# Designing a minibinder against a DUF2203 protein

Our target is a DUF2203 domain-containing protein from Myxococcia.

Here is its sequence: MTRRQYTVAEVENLIPTLEGIFTQILQLRVGLRGIERKLERAGVTIEVDEESEDEMQVASRSSQGPEAPDVRHARAVFRGFYEALSDGLEQIRTLGGEVKDLDMGLVDFPGRRGADDILLCWRLGEKRIEFWHPVDGGFANRRPLDEGISRTPSQMD

The site we care about is helical, with small and hydrophobic residues flanked by charged and polar ones.

We start from this 84-residue minibinder: MKSKKRRLKRIARSFLDAVQDVIKSSDDKELVEELKKAFKRYSKELKKIEKGDDDDDISDEDLEILENMIKYLIFYLYPYVFLQ

Modelled complex:
């Protein structure tokens, strides 16, 4: 079935929102690393098991009977930060974006170039949408916008 | 939309639980006092939103409140978890 398609103007209108979401995602990643370091100094390794129904498991390498209160509380904070990070990614997906690289901050949006389906490409820090790439390409295949790219909703007819 | 509201409520509750746990365990009296204020304020806000979640109305206001709550709870917890 036909997937929602975006014009340059529509994606550009989302850039401030995308920047806010990604800024929070990056903050959360820094916080999560800080919590991991805190737990590692206490002999605890955090593992996130993506195959488990419990998507957030924290494994302890040092069993000391009941968990020390510091470890239990750090796990609770980790869970909150991790869930907020996951929500940030879901927000981008709900906006129609597909995150291609968290470290580079790459987000693609489906768009049109004439009759062809393409991806409008945004990288964190870019103030405008200036590039596209083929659906089977990526950042290395970015091409400047051209006259075939739908720039406003009226051009999507 | 239901899915996002449900997720944000769950996240906010997780953070409030974490704040409560830090309040019980921390010996940083200034941090504890700030966390107690945050807990009282945001527990009240979350309960109000939870009462209204069966109405099927689209409430951008509730989503904004939840997003702001989560942002501020992250802020309050950062000194606890960030390496100093």
């Amino acid at each position: 079935m036909t997937r929602r398609q975006y014009t340059v103007a529509e994606v550009e209108n989302l850039i401030p929102t995308l920047e806010g979401i990604f800024t929070q995602i990056l903050q959360l990643r820094v916080g999560l690393r800080g919590i991991e370091r805190k737990l590692e100094r206490a002999g605890v390794t955090i593992e996130v098991d993506e195959e488990s129904e419990d998507e957030m498991q924290v494994a302890s390498r040092s069993s000391q009977g009941p968990e020390a209160p510091d470890v239990r509380h750090a796990r609770a904070v980790f869970r909150g930060f991790y869930e907020a990070l996951s929500d940030g990614l879901e927000q981008i997906r709900t906006l129609g974006g597909e995150v291609k690289d968290l470290d580079m901050g790459l987000v693609d949006f489906p768009g049109r170039r004439g009759a062809d389906d393409i991806l409008l490409c945004w990288r964190l820090g870019e103030k405008r949408i200036e590039f596209w790439h083929p659906v089977d390409g990526g950042f290395a295949n970015r091409r400047p916008l051209d006259e075939g790219i739908s720039r406003t909703p009226s051009q999507m007819d | 939309m239901k899915s996002k509201k449900r997720r944000l409520k769950r996240i906010a509750r997780s953070f409030l639980d974490a704040v409560q746990d830090v309040i019980k365990s921390s010996d940083d009296k200034e941090l504890v006092e700030e966390l107690k204020k945050a807990f009282k304020r945001y527990s009240k806000e979350l309960k109000k939103i939870e009462k209204g979640d069966d109405d099927d109305d689209i409430s951008d206001e509730d989503l904004e409140i939840l997003e702001n709550m989560i942002k501020y709870l992250i802020f309050y917890l950062y000194p606890y978890v960030f390496l100093q």

The binder's first helix lies along the target from His73 to Asp87, with binder Arg7 and Arg10 forming salt bridges to target Asp87 and Glu83. Its third helix covers target residues including Leu28, Gly31, Ile35 and Phe81.

Every structure and outcome here is computed, so take them as plausible predictions that no experiment has checked. We compare each mutant with the best design so far, which I call the reference.

## L63I

The predicted binding call for L63I is no change. Binder position 63 sits in helix 3, and neither leucine nor isoleucine makes lasting contact with the target, so moving the branch in the side chain presumably matters little. We keep the starting design.

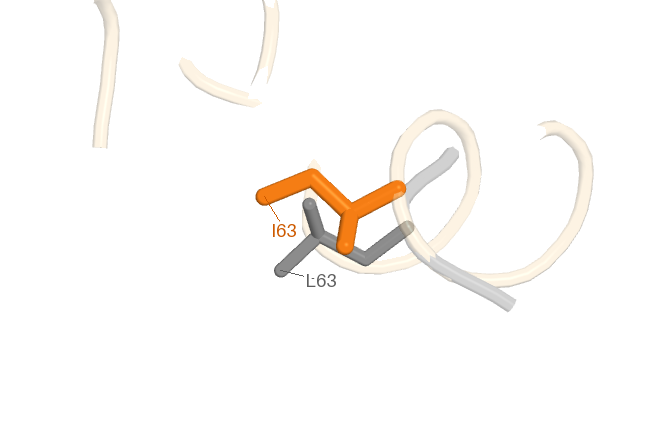
L63I, with the old side chain in gray and the new in orange; target residues, blue in these close-ups, are too distant to appear here. Each close-up shows one of several predicted models, with close polar atoms joined by dashes; the text follows the consensus of the predictions, so the two can differ.

## F15L + D56L + E67Y + Y80L

For F15L + D56L + E67Y + Y80L, the model predicts improved binding. In helix 1, binder Phe15 rests against target Gly80, Phe81 and Ala84, and the smaller leucine keeps Gly80 and Phe81. Binder position 56, in a loop, stays clear of the target.

In helix 3, binder Glu67 has no regular partner, whereas tyrosine hydrogen-bonds to target Asp87 and lies against it and Gln91. Binder Tyr80 touches target Val77 and makes a backbone hydrogen bond to Lys38, while leucine here only grazes Lys38.

The new tyrosine is a tempting explanation, but with the edits arriving together we cannot assign credit. All four go into the new reference.

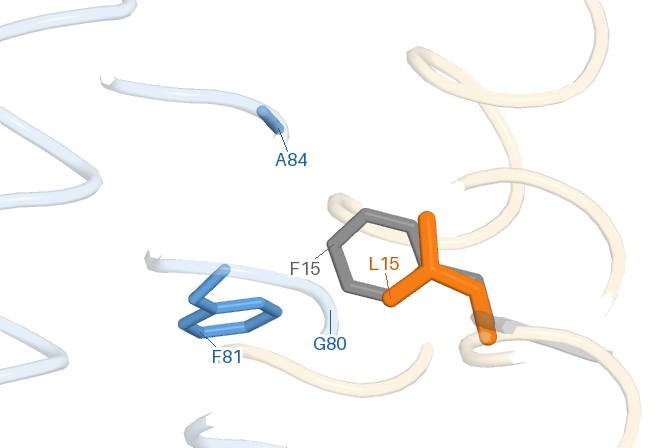
F15L, with target Gly80, Phe81 and Ala84.

## V22I

Checked in silico, V22I looks like an upgrade. Binder Val22, in helix 1, has no persistent contact, while isoleucine reaches target His73. The extra carbon plausibly closes a small gap to the ring. Binder Ala18 loses touch with target Val77, but the mutant still comes out ahead and becomes the reference.

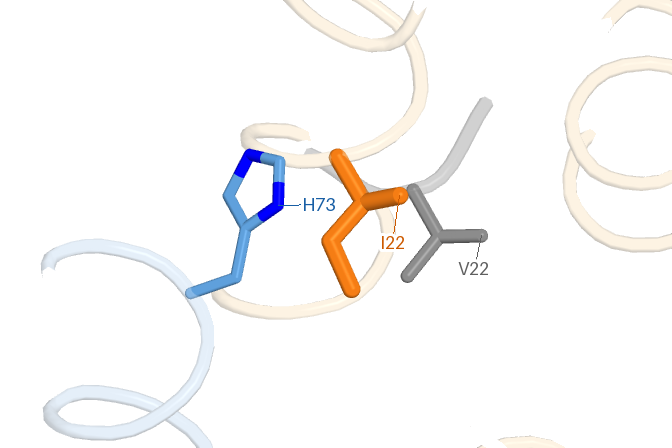
V22I beside target His73.

## Y67Q

With Y67Q, affinity is expected to decrease. In the current reference, binder Tyr67 hydrogen-bonds to target Asp87 and Gln91 and leans against Gln91. Glutamine can form hydrogen bonds too, yet it settles on no partner. That suggests the reach and rigidity of the ring help to place the polar group. We keep tyrosine.

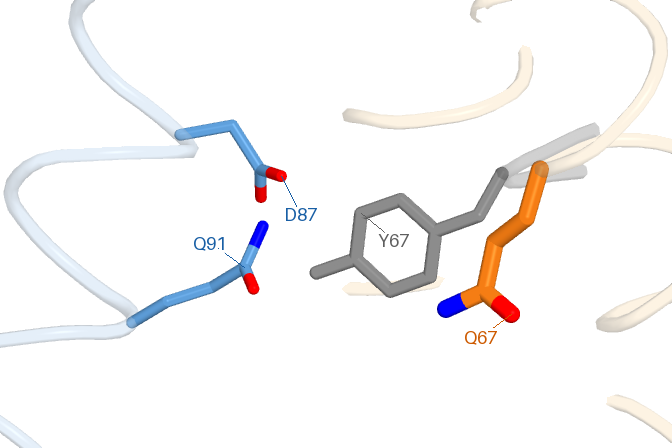
Y67Q, with target Asp87 and Gln91.

## V81I

The computed binding call for V81I is a loss. Binder Val81, in helix 3, nestles among target Gly31, Gly34, Ile35 and Phe81. Isoleucine gives these up and touches target Val77 instead, and the salt bridge from binder Asp21 to target Arg72 disappears.

Glycines let a neighboring helix come very close, so there may be no room for another carbon. Notice that the same substitution helps at binder position 22, where there seems to be a gap to fill. Val81 stays.

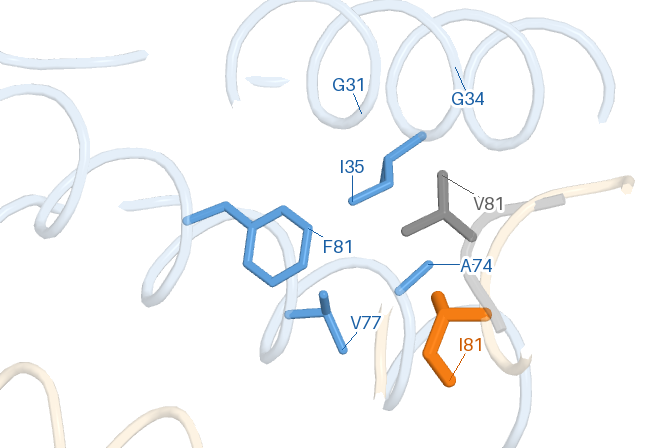
V81I among target Gly31, Gly34, Ile35, Ala74, Val77 and Phe81.

## L63I, revisited

For L63I on the current reference, the model predicts unaltered binding. Again, neither side chain engages the target. Elsewhere, binder Tyr67 gains packing against target Asp87, and binder Tyr78 against target Val30, so added contacts need not mean a better design. The reference stands.

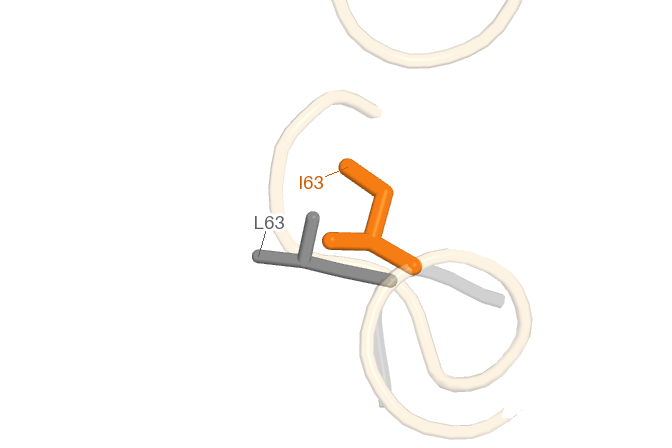
L63I, with no target residue near enough to show.

## L77V

In silico, L77V looks like a severe downgrade. Binder Leu77, in helix 3, sits against target Val77 and Phe81, a hydrophobic patch well suited to leucine. With valine, the model cannot place the binder reliably, so we have no new contacts to read. One possibility is that valine, shorter and branched next to the backbone, cannot cover that patch. We retain leucine.

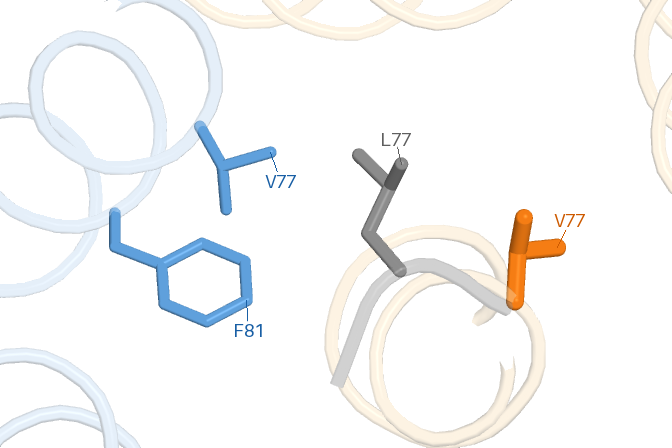
L77V laid onto the reference pose, with target Val77 and Phe81.

## I74F

With I74F, predicted affinity drops sharply. Binder Ile74 lies about a turn earlier in helix 3, touching target Leu28 and Phe81, and the mutant has no trustworthy bound arrangement. Phenylalanine is hydrophobic too, so the likely trouble is shape, with a broad ring crowding a space that accommodates isoleucine. The edit is dropped.

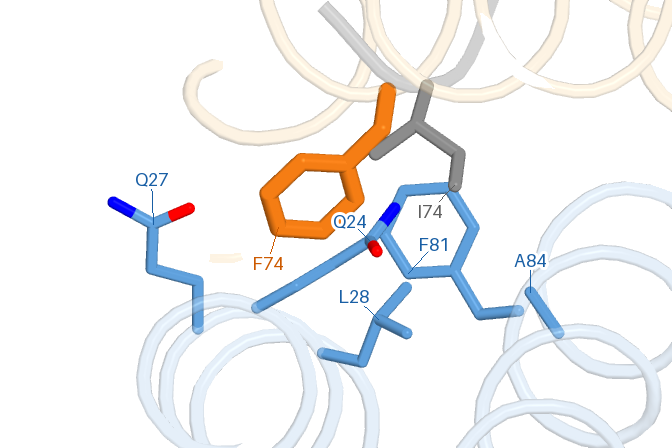
I74F, with target Gln24, Gln27, Leu28, Phe81 and Ala84.

## I11N + A18E + D21N + K71L

The predicted binding call for I11N + A18E + D21N + K71L is a large loss. In helix 1 of the reference, Ile11 contacts target Glu83 and Ala84, binder Ala18 meets target Ala76, and binder Asp21 pairs with target Arg72. In helix 3, binder Lys71 just brushes target Gln24.

The mutant's placement is too uncertain to interpret. Putting polar groups at packing positions 11 and 18 could hurt, as could removing the charge at 21, but we cannot separate those effects from each other or from K71L. None of these edits is kept.

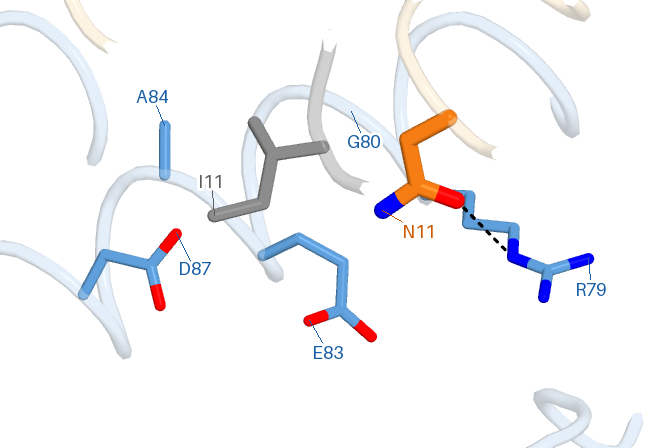
I11N, with target Arg79, Gly80, Glu83, Ala84 and Asp87.

## D21E

For D21E, the model returns essentially unaltered binding. Glutamate preserves the salt bridge from helix 1 to target Arg72 and adds a backbone hydrogen bond to His73, while binder Ala18 regains target Val77. It seems that either acid can serve the long, flexible arginine. We stay with aspartate.

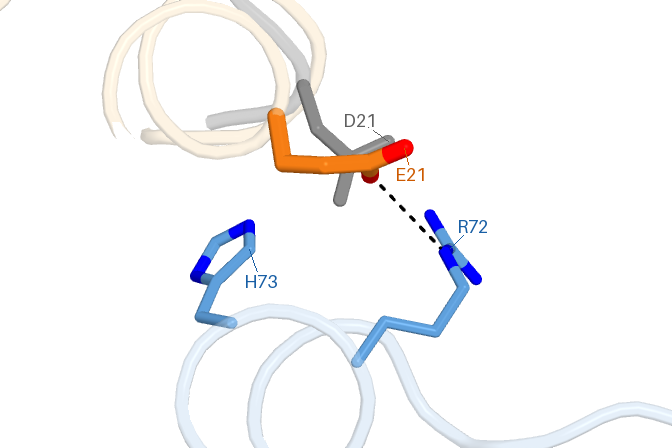
D21E beside target Arg72 and His73.

## L77I

Checked computationally, L77I looks like a major downgrade. Where binder Leu77 covers target Val77 and Phe81, isoleucine leaves us without a dependable complex. The two side chains contain the same atoms, so size alone cannot explain this. Isoleucine and valine both branch at the beta carbon, and I infer that leucine's more distant branch better suits this patch, the binder's helix, or both. Leucine remains.

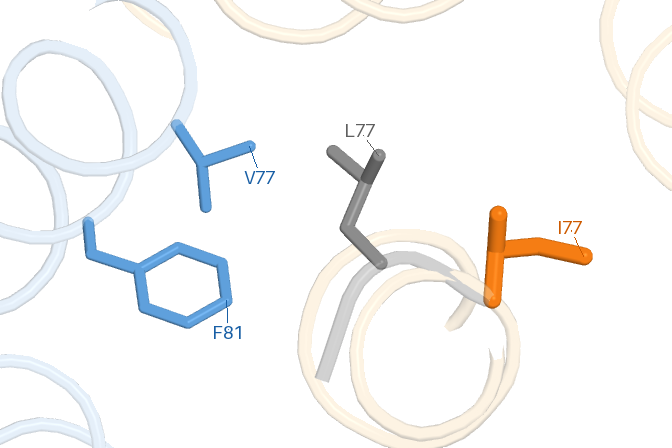
L77I superimposed on the reference pose, with target Val77 and Phe81.

## R7S + S25A + Y67F + I74V

With R7S + S25A + Y67F + I74V, affinity is expected to fall steeply. In helix 1, the binder loses the Arg7 charge that pairs with target Asp87 and the Ser25 hydroxyl, where it has a hydrogen bond to target His73. In helix 3, it loses the hydroxyl of Tyr67, which bonds to target Asp87 and Gln91, and a carbon from Ile74, which meets target Leu28 and Phe81.

No convincing docked structure emerges. Each edit trims a contacting residue, so any or all could be responsible. The reference is unchanged.

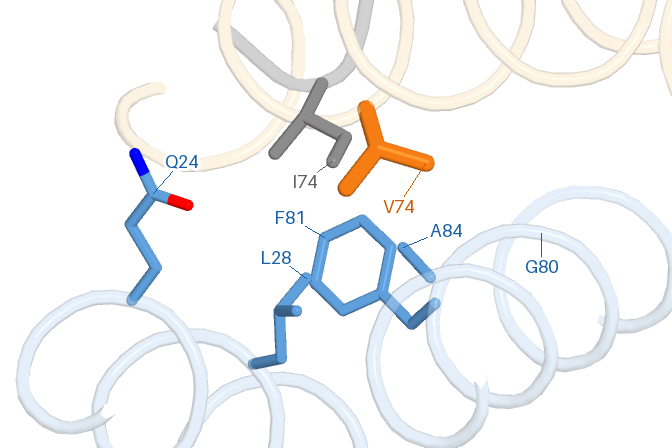
I74V, with target Gln24, Leu28, Gly80, Phe81 and Ala84.

## L15M

The modelled binding call for L15M is a loss. At this helix 1 position, leucine and methionine both lie against target Gly80 and Phe81, so the contacts do not explain the difference. Methionine's greater flexibility may carry a cost, though that is a guess. We keep leucine.

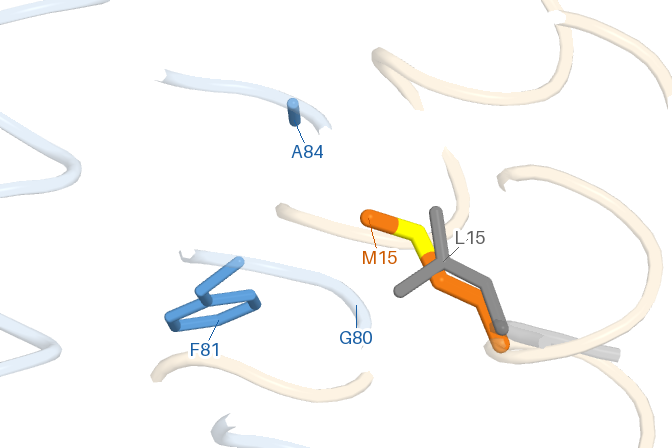
L15M, with target Gly80, Phe81 and Ala84.

## I11R

For I11R, the model predicts badly impaired binding. Binder Ile11, in helix 1, rests on target Glu83 and Ala84, and with arginine the binder finds no reliable position.

You might expect a positive charge to be welcome near target Glu83 and Asp87. But binder Arg10 and Arg7 already pair with those acids in the starting design, and position 11 appears to need compact, nonpolar packing. That reading also fits the earlier mutant containing I11N. Isoleucine stays.

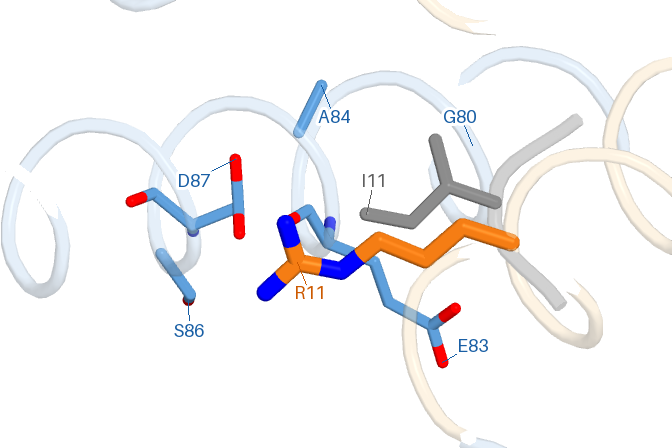
I11R laid onto the reference pose, with target Gly80, Glu83, Ala84, Ser86 and Asp87.

## S14I

In silico, S14I looks like a large upgrade. Binder Ser14, in helix 1, only skims target Arg79, Gly80 and Glu83, whereas isoleucine packs against Arg79. Arginine has a hydrocarbon stretch beneath its charged tip, which plausibly gives isoleucine a surface that serine is too small and polar to use. This mutant becomes the reference.

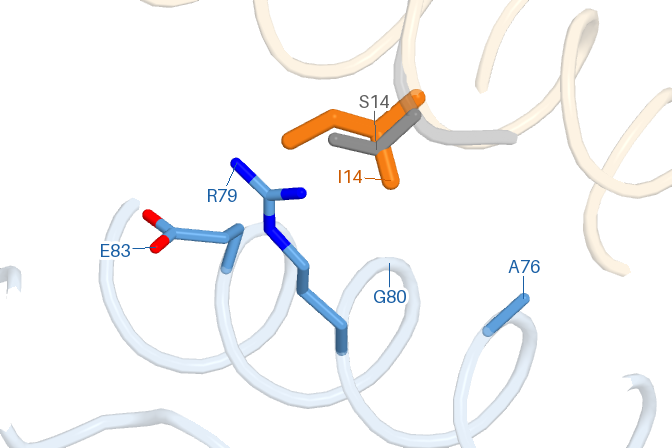
S14I, with target Ala76, Arg79, Gly80 and Glu83.

## S14I + L15, I22, L56, Y67 and L80 together

That brings us to the best design, S14I + F15L + V22I + D56L + E67Y + Y80L. It is predicted to bind far better than the start, and its interface is modelled with confidence.

Here is its sequence: MKSKKRRLKRIARILLDAVQDIIKSSDDKELVEELKKAFKRYSKELKKIEKGDDDLDISDEDLEILYNMIKYLIFYLYPLVFLQ

In this complex, binder Leu80 touches target Val77, and binder Leu80 and Leu83 make backbone hydrogen bonds to target Lys38. Binder Tyr67 is no longer among the steady contacts, so its role here is less certain.

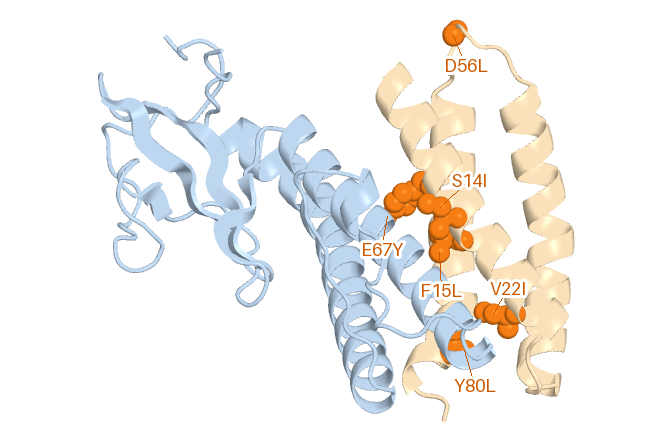
The whole final complex, with the target in pale blue, the binder in pale orange and side chains that differ from the start as orange spheres.

So what does this target want? The predictions favor closely fitted aliphatic side chains around target Phe81 and the nearby glycines: binder Leu15, Ile74, Leu77 and Val81, alongside Tyr78, which hydrogen-bonds to the target backbone at Gln27 and Gly31. Along helix 1, they favor isoleucine at binder positions 11, 14 and 22, against target Ala84, Arg79 and His73 respectively, with the binder's small Ala18 facing target Ala76.

Around that core, the favored design keeps binder Arg7 and Arg10 opposite the target's acids, an acid at binder position 21 for target Arg72, and binder Ser25 for hydrogen bonding. Tyrosine is preferred to glutamine at binder position 67.

On the binder, the predictions argue against beta branching at 77, phenylalanine at 74, isoleucine at 81, methionine at 15 and arginine at 11. At this site, the shape of a hydrophobic side chain appears to matter down to a single carbon.